Client: The target is the BTB/POZ domain-containing protein At5g48510 from Arabidopsis thaliana.

Target sequence: MATPTNKEHFSGGLAKVLAEKWQVDVMLKAKNSDEGSAISAHKLILASRSEVFKNMFELDEFKTSTKHVETITLSEMKHEELEAFVEFICSDGSMLSANVKQHARSLYLAADKYEILHLRDLCRTELISSLSLLNSLDLLVLAQIPFDKVLNDESFSYIKNNISTIASSDEFKLFVAGNPNLAVEIMKVSLITLTLRCSSCGSNHSLQGMYCCNCCRYGTLRLI

Starting minibinder: MLEDLEIENGRFRFRVNDLVFSEVPAMVRDLPDGSKLYYFRDSKGHTALLHRDKDGKYRVLRVS

Folding the sequences together gives this model.
């Protein structure tokens, strides 16, 4: 094993005390999960990564005795997503593990909801790297509320570069119905970037009309 | 002041000051005395913290 960095040694220590359930003081569960599937955690560690958890725990009138291990339900998370969430919190946060990457979309939303800024940034990077014909419209919508300029711009760029395929899809028809303003923005950007090829001389042109200025003809341009 | 609280299928709709919330709680903390704390965050980033006592009465603890 390579020598761990100081960060890796520190986060390894946190993961170890969690695995041993040493001094755990809170249980986390997904909605409708069995009590036996609840995940042990430390309030201090949760609060160190999330102002939301810190605020939840710091109310003096609701302090519990040290004998009680209270339960917190994260109502919009599945159990597997919650496991990945806790795994990240106990890590050094420099990168996402394969297990955490598997849940990048859900953890992107959770990071905003629970104010874990670094997790949101890492999940954004993973979502961008996963851009495909299948998910680009969904990721564009995901970037709108709250607005995420980086995810928005990368999703738009992908859609623009693949517009011929995307615009022909049934997924795009559904997208237009639910997102008419974004659909207009896609159309505006796509018209600017369209490339036409003259069938007579092979020259490439931007969209200006059906005239090839190199061979002085109408009706010979083809969208490519 | 908490106003117009309605709960349907786990979704809370209520008004506090000039803010209107229509959200599923992001976090629920079950307290040993049988009461509960509910954390809400809307799409604009506004937050609310509600307390439900053991008799089922709600009050606002924090809004931001």
């Amino acid at each position: 094993m390579a020598t761990p960095t100081n960060k890796e040694h520190f986060s390894g220590g946190l993961a170890k005390v969690l695995a041993e359930k040493w001094q755990v003081d809170v249980m986390l569960k997904a909605k409708n999960s069995d009590e036996g599937s609840a995940i042990s955690a430390h309030k201090l560690i949760l609060a160190s990564r999330s102002e939301v958890f810190k605020n939840m725990f710091e109310l003096d009138e609701f302090k519990t005795s040290t004998k009680h291990v209270e339960t917190i339900t994260l109502s919009e998370m599945k159990h597997e997503e919650l496991e990945a969430f806790v795994e990240f919190i106990c890590s050094d946060g420099s990168m996402l593990s394969a297990n955490v990457k598997q849940h990048a979309r859900s953890l992107y939303l959770a990071a905003d909801k629970y104010e874990i800024l670094h997790l949101r940034d890492l999940c954004r990077t993973e979502l961008i790297s996963s851009l495909s014909l299948l998910n680009s419209l969904d990721l564009l919508v995901l970037a709108q509320i709250p607005f995420d300029k980086v995810l928005n711009d990368e999703s738009f760029s992908y859609i623009k570069n693949n517009i011929s395929t995307i615009a022909s899809s049934d997924e795009f028809k559904l997208f237009v119905a639910g997102n008419p303003n974004l659909a207009v923005e896609i159309m505006k950007v796509s018209l600017i970037t369209l490339t036409l090829r003259c069938s007579s001389c092979g020259s490439n042109h931007s969209l200006q009309g059906m005239y090839c200025c190199n061979c002085c003809r109408y009706g010979t341009l083809r969208l490519i | 002041m908490l106003e117009d609280l309605e709960i349907e299928n786990g979704r809370f709709r209520f008004r506090v000051n000039d803010l209107v919330f229509s959200e599923v709680p992001a976090m629920v903390r079950d307290l040993p005395d049988g009461s509960k704390l509910y954390y809400f965050r809307d799409s604009k980033g506004h937050t609310a913290l509600l307390h439900r006592d053991k008799d089922g009465k709600y009050r606002v603890l924090r809004v931001s």

Consultant: All structures and outcomes here are computed, not measured, and reflect how a model rates each variant's predicted interface.

Client: What does Val28→Ile do? In the binder, Val28 shares a backbone hydrogen bond with target Thr73.

Consultant: It scores slightly above the start and becomes the reference, the design that further replacements build on. Ile28 keeps that bond, and both side chains are branched in a way that suits a strand. The contacts offer no clear reason for the gain.

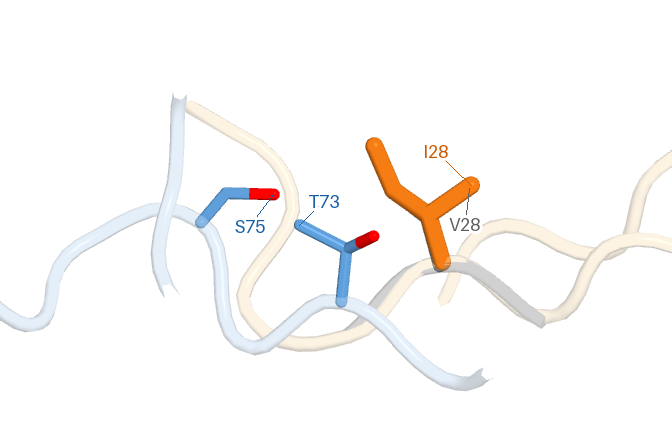
Val28→Ile beside target Thr73 and Ser75, with the old side chain gray, the new one orange and target residues blue. Each close-up shows one of several predicted models, with close polar atoms joined by dashes; the text follows the consensus of the predictions, so the two can differ.

Client: And Leu37→Ile? On the next binder strand, Leu37 rests against target Met56 and Phe62.

Consultant: This candidate scores above the reference and takes its place. Ile37 keeps both contacts and adds target Leu59, so its shape probably fits this hydrophobic patch better.

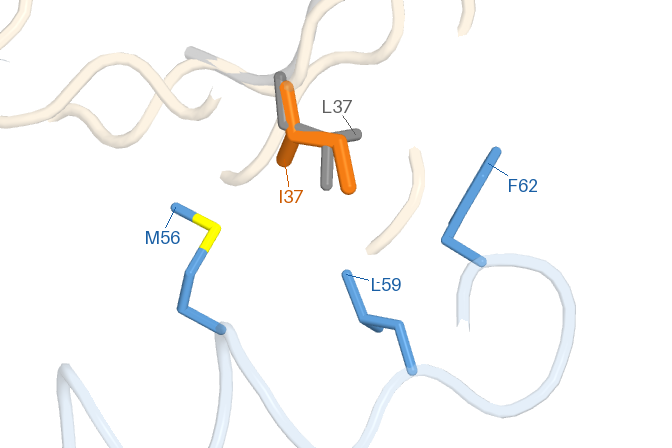
Leu37→Ile with target Met56, Leu59 and Phe62.

Client: What about Arg29→Trp/Arg41→Lys? Arg29 forms a salt bridge with target Glu70 and hydrogen bonds to the backbone of Met56 and Phe62. Arg41 pairs with target Asp112 and Glu115.

Consultant: The pair scores below the reference and is dropped. Lys41 keeps both salt bridges, while Trp29 lies against target Met56, Phe57 and Ile72 without arginine's polar bonds. Binder Ile37 also loses target Met56 and Leu59. The bulky ring may disturb that patch, but neither replacement is isolated.

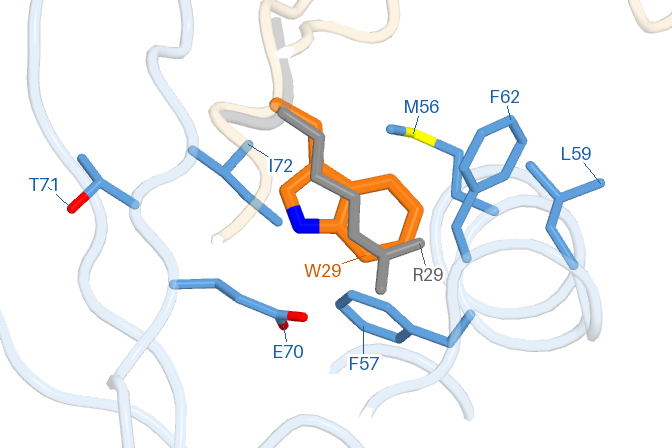
Arg29→Trp amid target Met56, Phe57, Glu70 and Ile72.

Client: How does His51→Phe fare? This strand histidine touches target Phe62.

Consultant: It scores level with the reference, which stays. Phe51 finds no lasting contact, and binder Leu31 also loses target Phe62, while binder Arg29 gains a salt bridge to target Asp60. These shifts may cancel out.

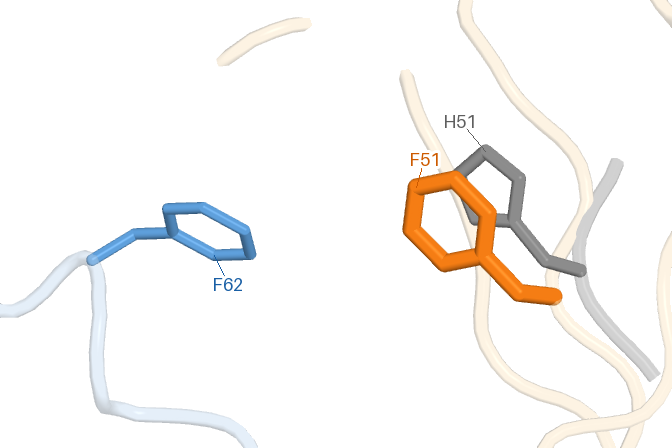
His51→Phe near target Phe62.

Client: And Ser43→Lys, in a binder loop that only grazes target Ile145 and Pro146?

Consultant: There is no real change, so Ser43 stays. The longer lysine reaches target Ile145, but binder Arg62 loses its bonds to target Asn55 and Glu58, possibly offsetting that.

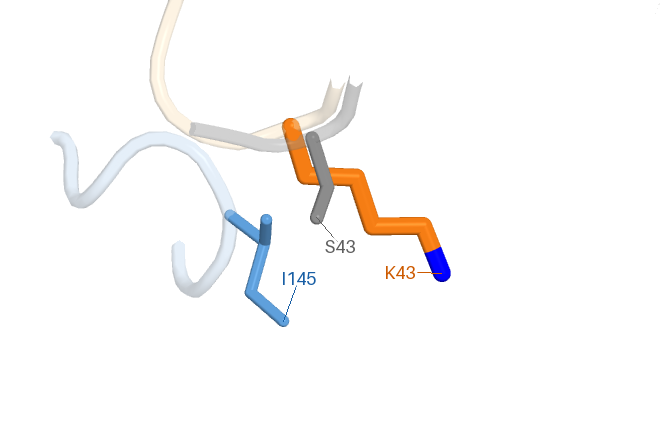
Ser43→Lys near target Ile145.

Client: What happens with Met1→Gly/Val16→Ala? Neither the terminal methionine nor the strand valine has a stable target contact.

Consultant: The candidate scores below the reference and is set aside. The new residues make no stable contact either, so the interface doesn't explain it. Trimming a strand valine might weaken the binder's own fold, though the two effects can't be separated.

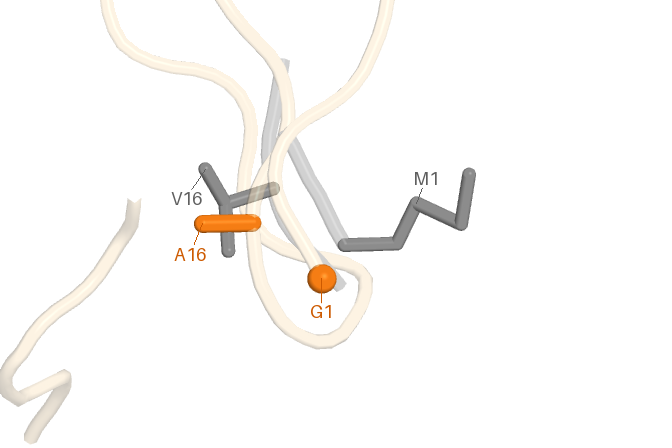
Met1→Gly/Val16→Ala, with no target residue near enough to show.

Client: And Leu31→Met, where the binder's strand meets target Phe62?

Consultant: It scores about the same, and Leu31 is kept. Met31 touches target Lys63 instead, and binder Ile37 loses Phe62 too. The flexible side chain seems to trade contacts for no net benefit.

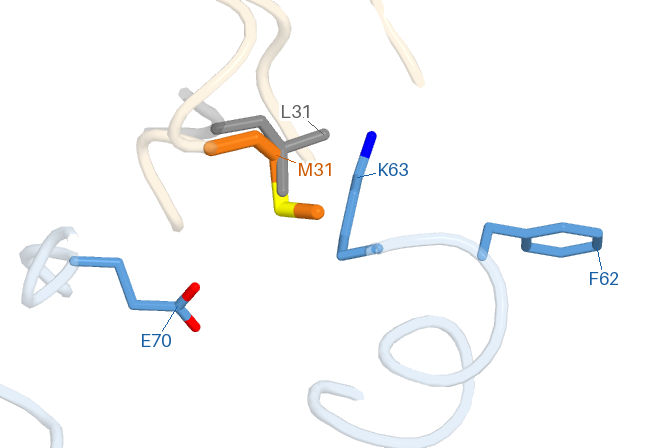
Leu31→Met with target Phe62, Lys63 and Glu70.

Client: What of Val24→Arg/Arg29→Ile? Loop residue Val24 touches target Glu76. Arg29, besides its polar bonds, lies along target Met56 and Ile72.

Consultant: Together they match the reference, which is unchanged. Arg24 hardly reaches Glu76 despite their opposite charges. Ile29 gives up the polar bonds but sits against target Met56, Phe62 and Ile72. It also removes a positive charge near target Lys43, which, along with the hydrophobic contact, may compensate.

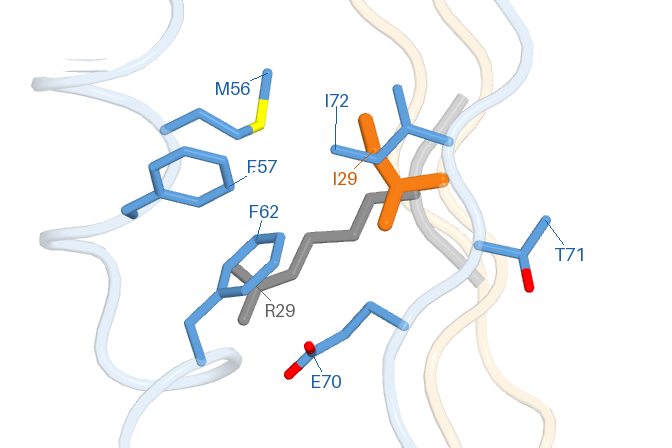
Arg29→Ile amid target Met56, Phe62, Glu70 and Ile72.

Client: How about Pro32→Ser/Leu49→Phe? Loop residue Pro32 contacts target Thr64, and strand residue Leu49 just brushes target Met56 and Leu59.

Consultant: This scores above the reference, and both replacements carry forward. Ser32 only skims the target, whereas Phe49 settles against its helix at Asn55, Met56 and Leu59. Binder Leu61 also gains target Leu59, and binder Arg29 pairs with target Asp60. Fuller coverage of the helix by the ring is a plausible reason, though Ser32 may contribute.

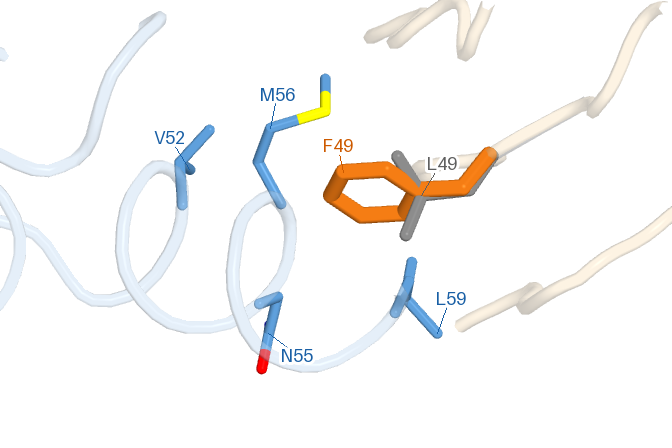
Leu49→Phe with target Val52, Asn55, Met56 and Leu59.

Client: And Val24→Tyr? The valine now has only a glancing contact with target Glu76.

Consultant: The result is a tie, so Val24 remains. Tyrosine engages Glu76 no more closely, suggesting that extra size achieves little here.

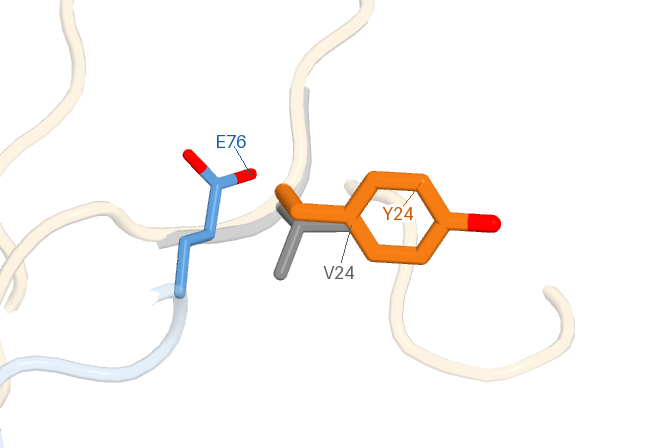
Val24→Tyr near target Glu76.

Client: What does Arg41→Lys/Phe49→Met do? Arg41 bridges to target Asp112 and Glu115, and Phe49 covers target Asn55, Met56 and Leu59.

Consultant: It scores on a par with the reference and isn't adopted. Lys41 preserves both salt bridges, and Met49 holds Asn55 and Met56 but not Leu59. Each apparently retains enough of the original chemistry. That hints that Trp29 was the costlier partner in the earlier Lys41 candidate.

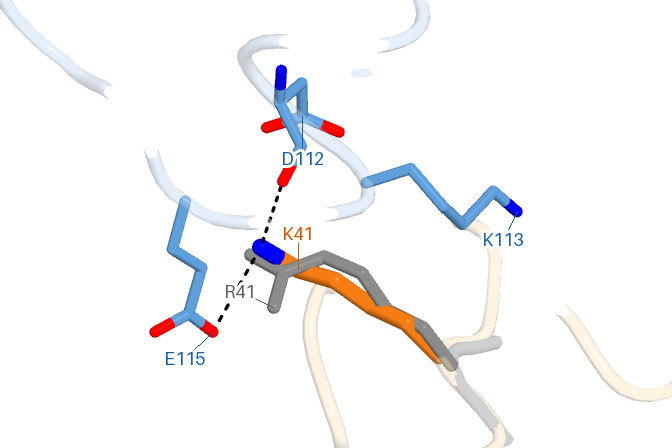
Arg41→Lys with target Asp112, Lys113 and Glu115.

Client: And Ser43→Lys on the present reference, where serine still only grazes target Ile145?

Consultant: Again it scores about level, and serine stays. Lys43 leans on Ile145 as before, so this contact seems to add little in either setting.

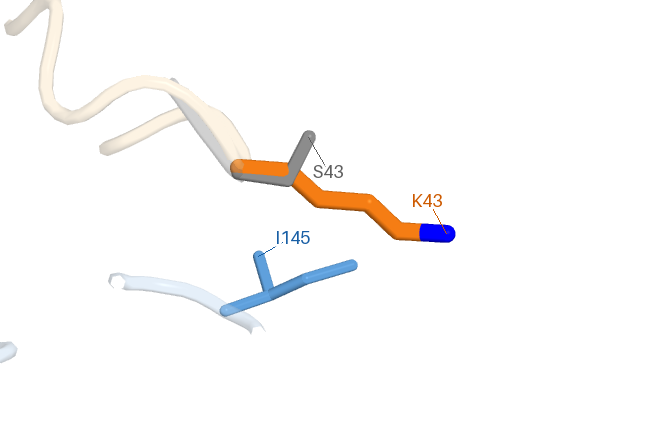
Ser43→Lys beside target Ile145.

Client: What about Met27→Tyr/Arg41→Asn? Strand residue Met27 nestles among target Phe53, Met56, Ile72 and Tyr114, and Arg41 pairs with target Asp112 and Glu115.

Consultant: This candidate scores far below the reference and is discarded. The binder can't be placed reliably, so its new contacts are unknown. Tyrosine may be too bulky and rigid for the pocket, and neutral asparagine can't form salt bridges. Either or both could be responsible.

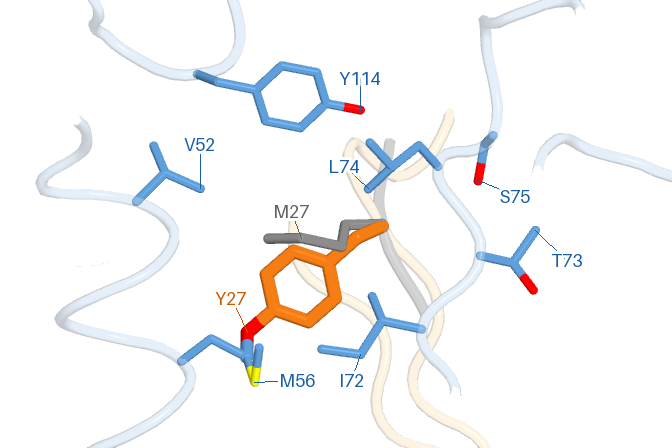
Met27→Tyr with target Val52, Met56, Ile72 and Tyr114.

Client: And Arg29→Met/Ile37→Phe? Arg29 now pairs with target Asp60 and Glu70, while Ile37 touches target Met56 and Leu59.

Consultant: The reference stays, as this pair scores far below it. Met29 keeps similar neighbors but loses both salt bridges and the hydrogen bond to target Met56. Phe37 keeps isoleucine's contacts and extends to target Asp60 and Lys63. Since the Ile29 candidate tolerates losing arginine, crowding by Phe37 is plausible, but that was a different reference and neither replacement is isolated.

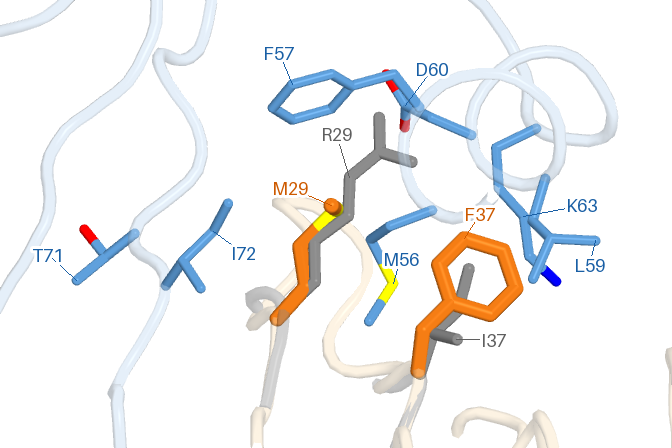
Arg29→Met/Ile37→Phe amid target Met56, Leu59, Asp60, Lys63 and Ile72.

Client: Which design is best overall?

Consultant: The one carrying Val28→Ile/Pro32→Ser/Leu37→Ile/Leu49→Phe. It scores far above the start, and its interface is predicted with confidence.

Its sequence: MLEDLEIENGRFRFRVNDLVFSEVPAMIRDLSDGSKIYYFRDSKGHTAFLHRDKDGKYRVLRVS

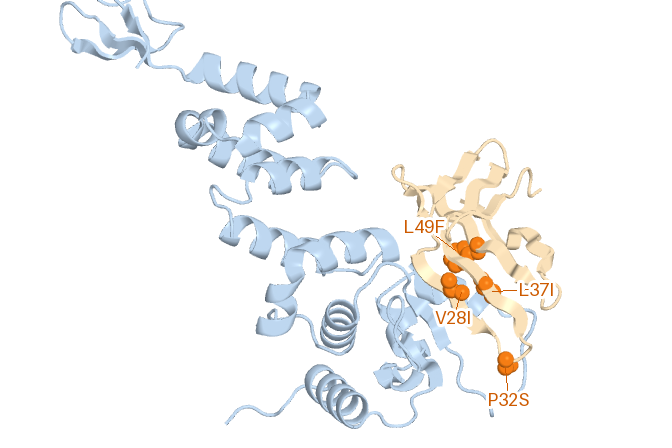
The final complex, with the target pale blue, the binder pale orange and side chains that differ from the start as orange spheres.

Client: So what does this target want from a binder?

Consultant: The predictions favor a binder strand whose backbone at positions 26, 28 and 30 pairs with target Ser75, Thr73 and Thr71, with isoleucine slightly preferred to valine at 28. From that strand, Met27 reaches the target's hydrophobic pocket of Phe53, Met56, Ile72 and Tyr114.

They also favor hydrophobic cover for the target helix around Met56 and Leu59, from isoleucine at binder position 37 and phenylalanine, or perhaps methionine, at 49. Position 41 suits a positive side chain facing target Asp112 and Glu115. Arg29 supplies both packing and salt bridges, although isoleucine is tolerated in one combination.

The combinations to avoid put large aromatics at binder positions 27, 29 or 37, remove the charge at 41, or shrink Met1 and Val16, though each warning rests on paired replacements. Longer side chains at loop positions 24 and 43 bring no predicted gain in binding.